# Reshaping an antibody interface with a DUF433 protein

The target was a bacterial DUF433 domain-containing protein.

Target sequence: MNAPQPPVVTSSPDILGGTAVFAGTRVPVQTLMEYLEGGETIDDFLEGFPTVTREQVVAYLHANQQG

Starting antibody Fv, numbered sequentially along each chain: VH: EVQLVESGGGLVQPGGSLRLSCAASGFTFSGASMNWVRQAPGKGLEWVGEIFSEDDYYTTHYAESVKGRFTISRDDSKNSLYLQMNSLKTEDTAVYYCARLVMFGPLDPDYPEKMSPWGQGTTVTVSS VL: DIVMTQTPLSLSVTPGQPASISCKSSQSLRLPDNINTLNWVLQKPGQSPQRLIYEASNRASGVPDRFSGSGSGTDFTLKISRVEAEDVGVYYCMQDPDLTTFGQGTKLEIK

The two are predicted to dock like this:
Amino acid sequence: MNAPQPPVVTSSPDILGGTAVFAGTRVPVQTLMEYLEGGETIDDFLEGFPTVTREQVVAYLHANQQG
Amino acid sequence: EVQLVESGGGLVQPGGSLRLSCAASGFTFSGASMNWVRQAPGKGLEWVGEIFSEDDYYTTHYAESVKGRFTISRDDSKNSLYLQMNSLKTEDTAVYYCARLVMFGPLDPDYPEKMSPWGQGTTVTVSS
Amino acid sequence: DIVMTQTPLSLSVTPGQPASISCKSSQSLRLPDNINTLNWVLQKPGQSPQRLIYEASNRASGVPDRFSGSGSGTDFTLKISRVEAEDVGVYYCMQDPDLTTFGQGTKLEIK
């Protein structure tokens, strides 16, 4: 087990040309923001993007609100 | 020249196990997400699963049809991709391709893609 | 899982004539910056598959300009402006915003 914990967001050139995605997925973090801005719920987002976990969404939103 | 070469296919009984290998060359394997795709005789392409690079923590995803039975792994020091297949069923009979599926943009600006980076395939036959 | 539905499943074309293949997804493939995560792949007889189109409309390196892709969201089209004998094979659409899936394939033959 490695510490520290892996980040919630990653980017690499082989995934969407380096777009910021939820770690371990090909789903841009901006897709979540567009869903929420469009009035969709977190549950709607997770149903559409099952590789993303609720824990990742919550962690991302918490970090984004802190900044 | 980009090359992907699958091996390890063969005849196996239902319930058996088999391990496929894919040797990669001609690109930076350690930075690439890698995939297994299969094609049953006379049928279309079916995605089996993927493994991400070390930068994405070697995360794996599987098609529902193989989840729990198949395991994808990689050894970046040997430029090799593996598929461990357990609890094989007759419906797993197929040609298995390893592939670098690039869903967006070029794979690498210094290595323009002239052909799809798919292997030639290795045949798995699951039969009594 | 996102279901990809291709039409037609089979297409017979006189050389020099155009061809068009439709692909529909069960949910939108559009991501931020209007990126559509739809690819087209061709498998020629006796060969491994090869990529033709990525992000709905961009030709992969080495693909002739008679191939073009279009569409967004859930509706995508591959067009061949003038079919040649070397274009025979099975064309698949494929998506990857989340878990990869392929369409059923469209077999293109020369009549």

All structures and binding changes described here were predicted by computer, not measured at the bench.

## The CDR-L1 and CDR-H2 contacts

The first step was light P32N in CDR-L1, where the proline lay against target Pro28, Gln30, Thr31 and Glu34. Predicted affinity was retained from the starting design, and the edit was not adopted. Asparagine touched only target Gln30, suggesting that the proline's broader contact was dispensable.

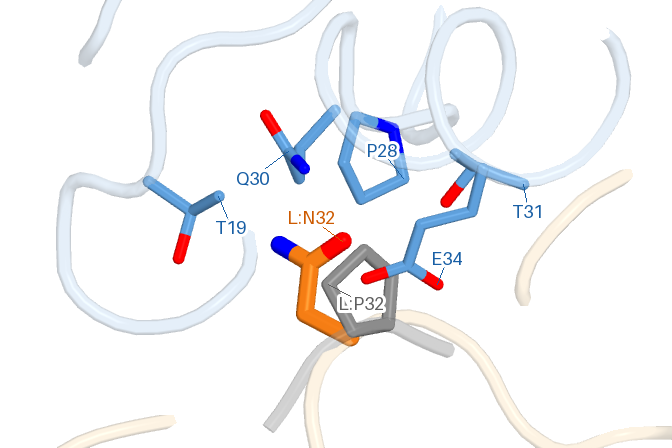
Light P32N, with the old side chain gray, the new one orange, and target residues including Pro28, Gln30, Thr31 and Glu34 blue. Dashes in these pictures mark polar contacts in a single prediction; only those that persist from model to model count as bonds in the text.

Next consider heavy Y57V, which replaced a CDR-H2 ring resting on target Pro6 and Pro7. It left modelled binding about the same and was set aside. Valine found no stable contact, so the ring probably added little at this edge.

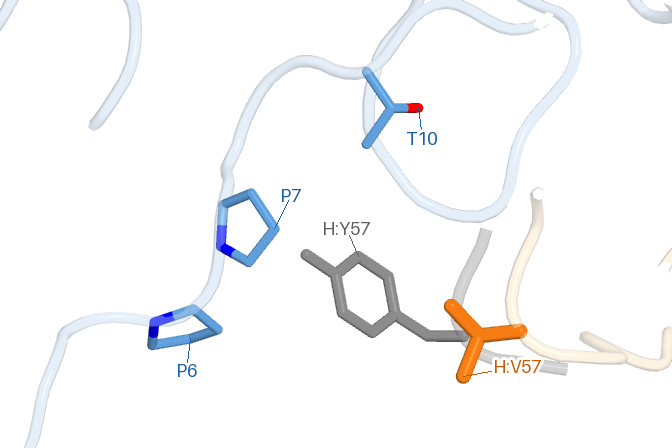
Heavy Y57V beside target Pro6, Pro7 and Thr10.

Light L31F changed a CDR-L1 leucine that touched target Leu16 and Pro28. For this variant, the interface was predicted to bind better, making it the best design so far. Phenylalanine kept those partners and also reached target Val27 and Phe49, probably covering this hydrophobic patch more fully.

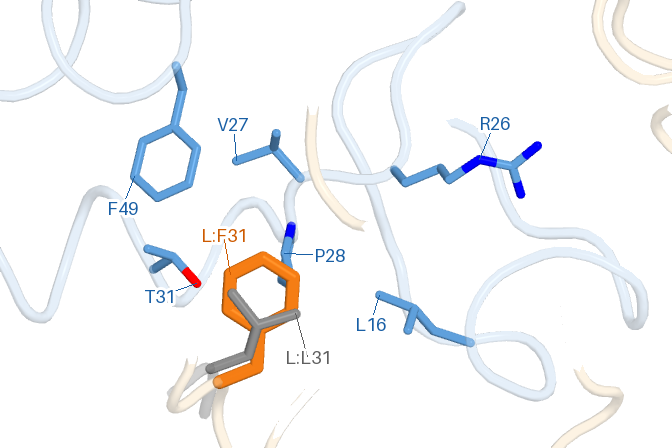
Light L31F among target Leu16, Val27, Pro28 and Phe49.

Heavy D56Y + L107V altered a CDR-H2 aspartate that hydrogen-bonded to target Ser12 and a CDR-H3 leucine lying against target Gly17. The variant's computed affinity decreased sharply relative to the best design so far, and the pair was dropped. The complex could not be modelled reliably, leaving no new contacts to explain the loss or to assign it to either edit.

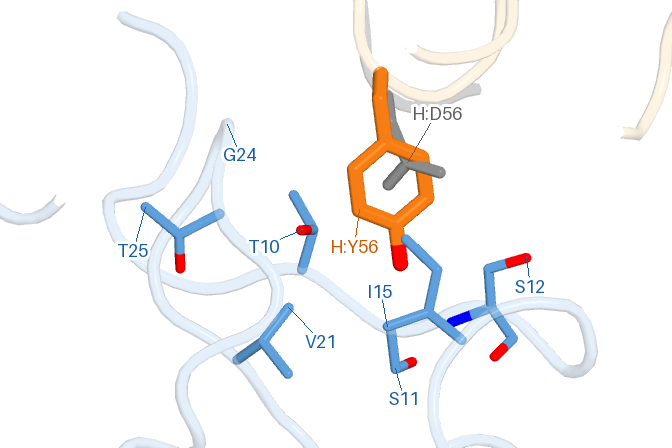
Heavy D56Y near target Thr10, Ser12, Ile15 and Gly24.

## Around target Arg26 and the CDR3 loops

The next step combined heavy E50D + light Q27Y. The CDR-H2 glutamate had formed a salt bridge with target Arg26, and the CDR-L1 glutamine a hydrogen bond to the backbone of target Gly48. Predicted affinity went down, and neither edit was kept.

The tyrosine touched target Tyr35 and bonded to the target backbone at Asp44 and Gly48, but the shorter aspartate hardly reached target Arg26. Losing the salt bridge may have outweighed the added contacts, though this step could not separate the edits.

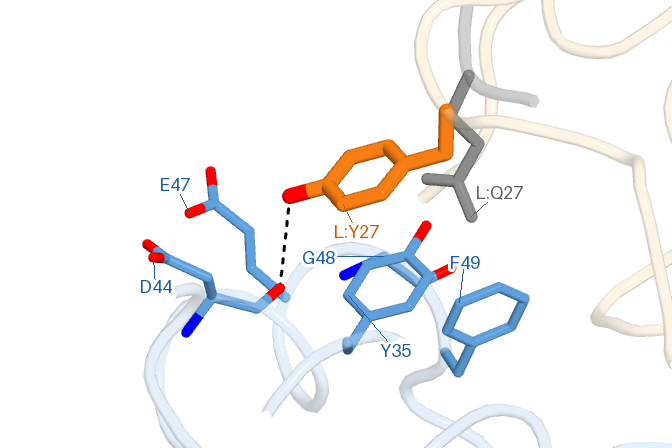
Light Q27Y with target Tyr35, Asp44, Glu47 and Gly48.

Heavy G105A added a methyl group to a CDR-H3 glycine that grazed target Gly17. Once it was made, the binder was expected to grip about as tightly as the best design so far, and glycine stayed. Alanine had no lasting target contact, consistent with a minor role for this position.

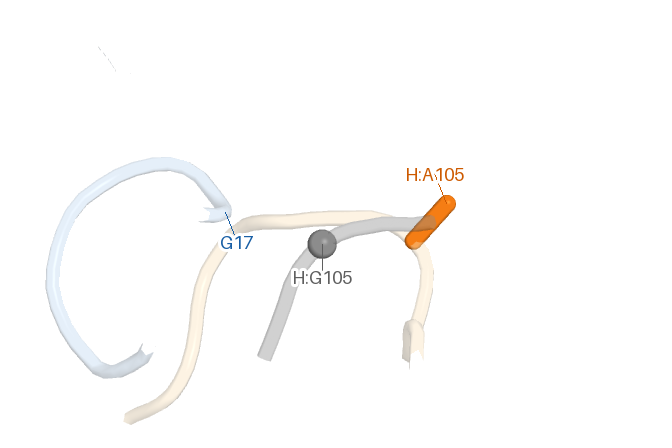
Heavy G105A near target Gly17.

Light D98G removed a CDR-L3 side chain from a residue that lay along target Phe49, Pro50 and Thr51, hydrogen-bonding to that threonine's side chain and backbone. Predicted affinity diminished, and the edit was rejected. Glycine only brushed target Phe49. The lost bonds and packing were the likely cost, perhaps along with a more flexible loop.

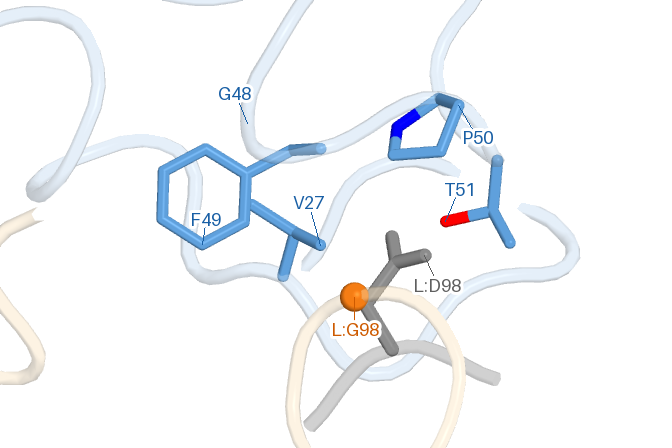
Light D98G beside target Phe49, Pro50 and Thr51.

Nearby in CDR-L3, consider light D96L, where the aspartate had only marginal contact with target Arg26. This edit improved modelled binding and was carried forward with light L31F. Leucine touched the arginine just as faintly, so direct contacts did not explain the gain.

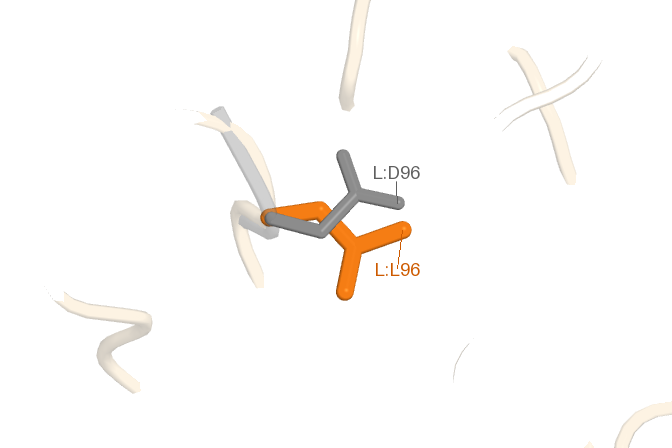
Light D96L, with no target residue close enough to be drawn.

Heavy L107G removed a CDR-H3 leucine that by now had no consistent target contact. The variant's interface was predicted to bind much as before, and the edit was not taken up. Glycine made no stable contact either. This tolerance hinted that heavy D56Y had driven the earlier paired loss, although valine was never tried alone.

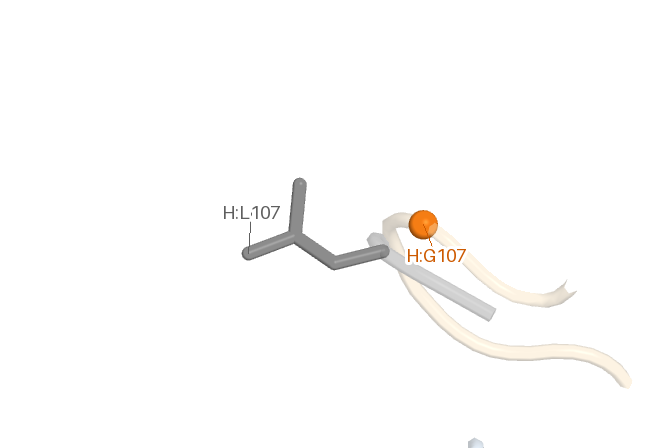
Heavy L107G, with no target residue within drawing distance.

Heavy D56S + light T100I changed the CDR-H2 aspartate, now hydrogen-bonded to target Thr10, and a CDR-L3 threonine with no regular target partner. The variant's computed affinity decreased relative to the best design so far, and both edits were discarded.

Isoleucine settled against target Arg26, while serine only skimmed target Ser12 and Ile15. Heavy Met103 also lost its backbone hydrogen bond with target Leu16. The missing bonds may have mattered, but neither edit was isolated.

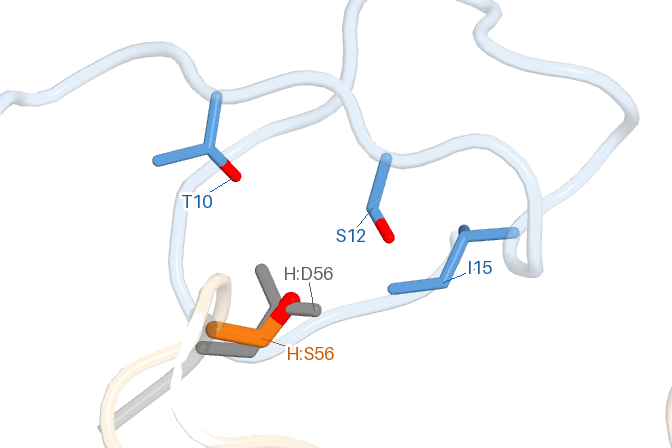
Heavy D56S near target Thr10, Ser12 and Ile15.

Light F31L restored leucine where the CDR-L1 ring had been touching target Leu16, Pro28 and Phe49. Predicted affinity fell, so phenylalanine remained. Leucine still met target Leu16 and Pro28 but fell short of Phe49, supporting the idea that the ring's reach was its advantage.

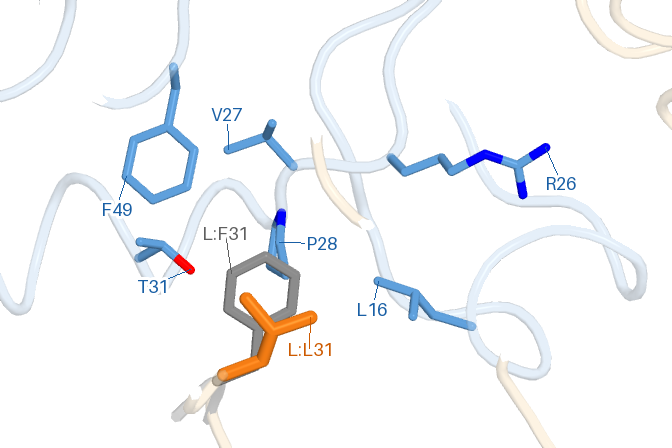
Light F31L among target Leu16, Val27, Pro28 and Phe49.

Heavy E50Q returned to the CDR-H2 glutamate and its salt bridge with target Arg26. With this edit, the binder was expected to grip far more loosely than the best design so far, and glutamate was retained. Glutamine, similar in size but neutral, scarcely contacted the arginine. Read alongside the earlier aspartate variant, this suggested that the position needed negative charge and probably the length to deliver it.

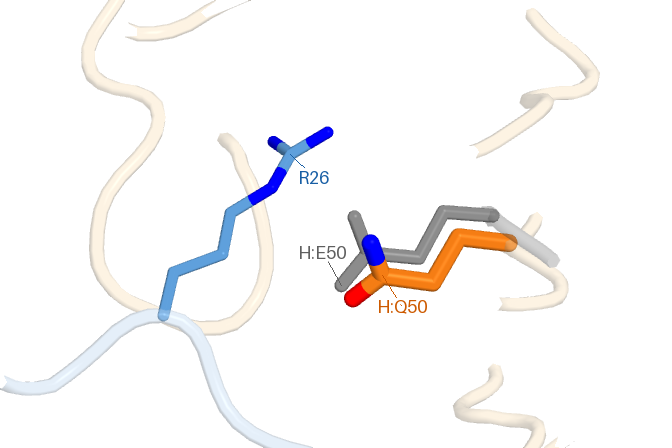
Heavy E50Q facing target Arg26.

## Around target Asp14 and the neighbouring loops

Heavy G31K placed lysine in CDR-H1, where glycine had lightly touched target Asp14. Predicted affinity held at about the same level, and the edit was left out. Lysine only grazed target Ser12, Pro13 and Asp14. It formed no salt bridge, which may be why the nearby opposite charge brought no benefit.

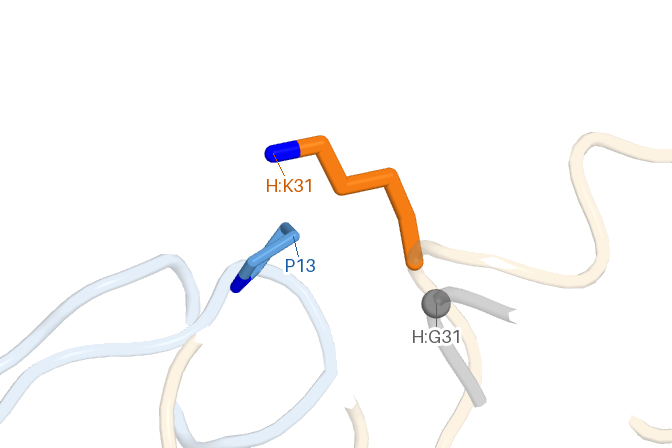
Heavy G31K near target Pro13.

Now consider heavy S33L + light P97R. The CDR-H1 serine had used its backbone to hydrogen-bond with target Asp14, while the CDR-L3 proline had little contact with target Arg26. Together the edits improved modelled binding, and both entered the best design so far.

Leucine preserved the backbone bond and nestled against target Asp14, Ile15 and Arg26. The new arginine lay against target Phe49 and bonded to the backbone of target Gly48, which light Gln27 no longer contacted. Added packing at either site could have produced the gain.

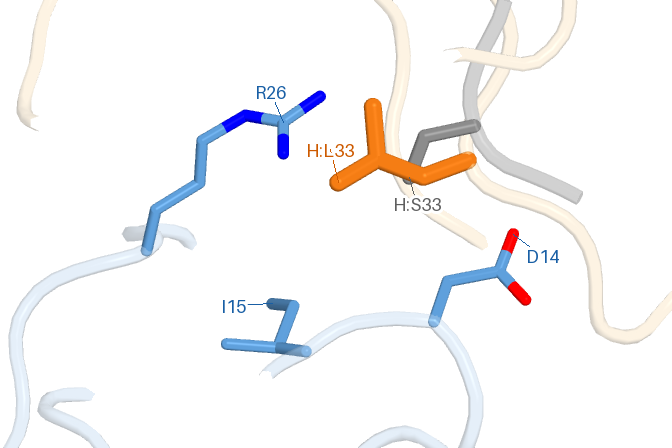
Heavy S33L with target Asp14, Ile15 and Arg26.

Heavy F52M replaced a CDR-H2 ring that covered target Gly24 and Thr25. For this variant, the interface was predicted to bind worse, and the edit was dropped. Methionine touched the same residues, but hydrogen bonds disappeared between heavy Leu101 and target Arg26, and between light Asp98 and the backbone of target Thr51. The rigid ring may have supported the surrounding interface better than a flexible chain could.

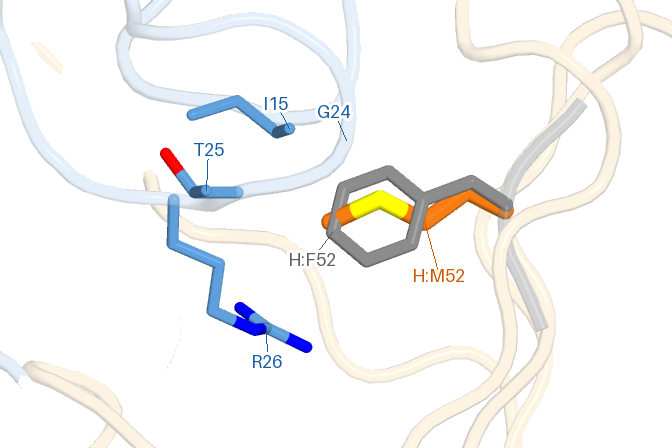
Heavy F52M beside target Ile15, Gly24, Thr25 and Arg26.

Heavy L33D put an acid where the CDR-H1 leucine had rested against target Asp14, Ile15 and Arg26. The variant's computed affinity decreased greatly relative to the best design so far, so leucine stayed. Aspartate kept the backbone hydrogen bond but lost the packing and brought negative charge close to target Asp14. Repulsion probably compounded the loss of nonpolar contact.

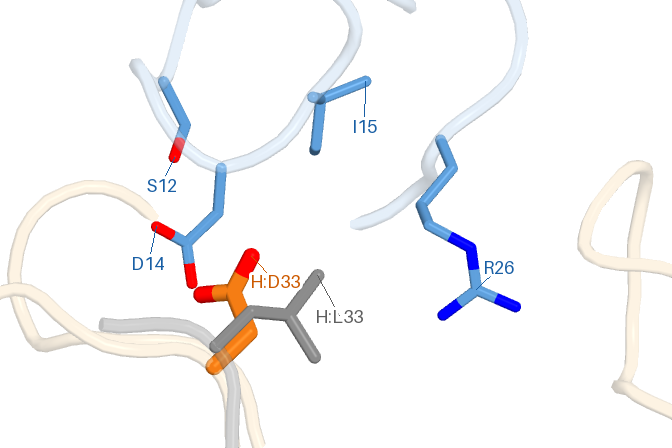
Heavy L33D with target Ser12, Asp14, Ile15 and Arg26.

Heavy M103Q changed a CDR-H3 methionine that touched target Ile15, Leu16 and Arg26 and made backbone-to-backbone hydrogen bonds with target Asp14 and Leu16. Predicted affinity stayed about the same, and the edit was not adopted. Glutamine packed only against target Leu16 but kept the bonds, suggesting that the backbone mattered more here than the side chain.

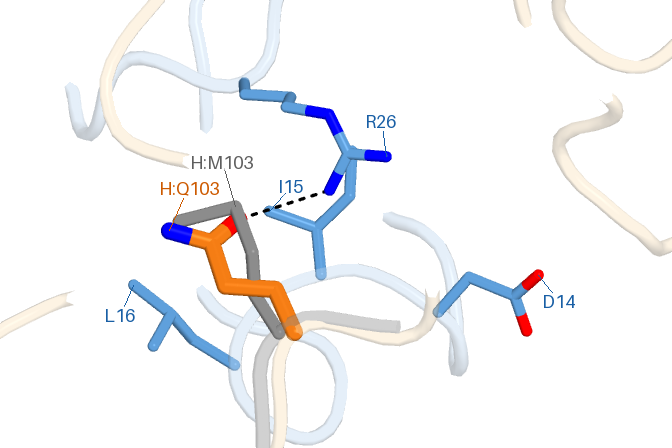
Heavy M103Q beside target Asp14, Ile15, Leu16 and Arg26.

## The interface as a whole

The best design overall carried heavy S33L and light L31F + D96L + P97R, and it was predicted to bind far better than the start.

Final sequence: VH: EVQLVESGGGLVQPGGSLRLSCAASGFTFSGALMNWVRQAPGKGLEWVGEIFSEDDYYTTHYAESVKGRFTISRDDSKNSLYLQMNSLKTEDTAVYYCARLVMFGPLDPDYPEKMSPWGQGTTVTVSS VL: DIVMTQTPLSLSVTPGQPASISCKSSQSLRFPDNINTLNWVLQKPGQSPQRLIYEASNRASGVPDRFSGSGSGTDFTLKISRVEAEDVGVYYCMQLRDLTTFGQGTKLEIK

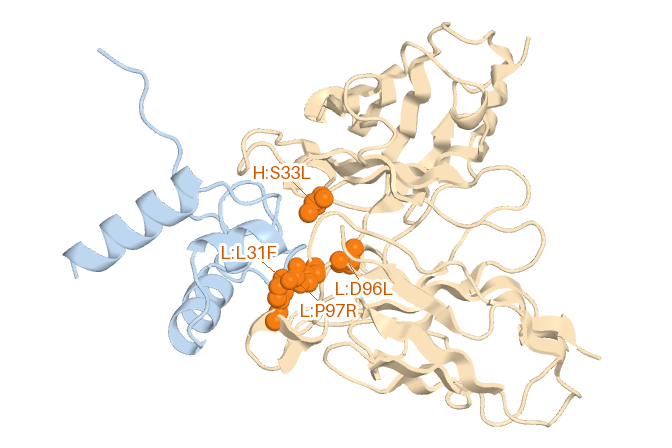
The final complex, with the target pale blue, the binder pale orange, and side chains that differ from the start as orange spheres.

On the heavy chain, the predictions favored glutamate at position 50 to pair with target Arg26, and an aromatic ring at 52 over target Gly24 and Thr25. At heavy 33, beside target Asp14 and Ile15, they strongly preferred nonpolar leucine to an acid. Keeping heavy Asp56 also looked prudent, though that evidence came only from paired edits.

On the light chain, they favored phenylalanine at 31 to span target Leu16, Pro28 and Phe49, and aspartate at 98 to hydrogen-bond with target Thr51. Light Leu96 was preferred for no evident contact reason, while light Arg97 had support only in combination with heavy Leu33.

The predictions argued against neutralizing heavy Glu50, and probably against shortening it. They also disfavored trading the rings at light 31 and heavy 52 for leucine and methionine respectively, stripping the side chain from light Asp98, and placing negative charge next to target Asp14.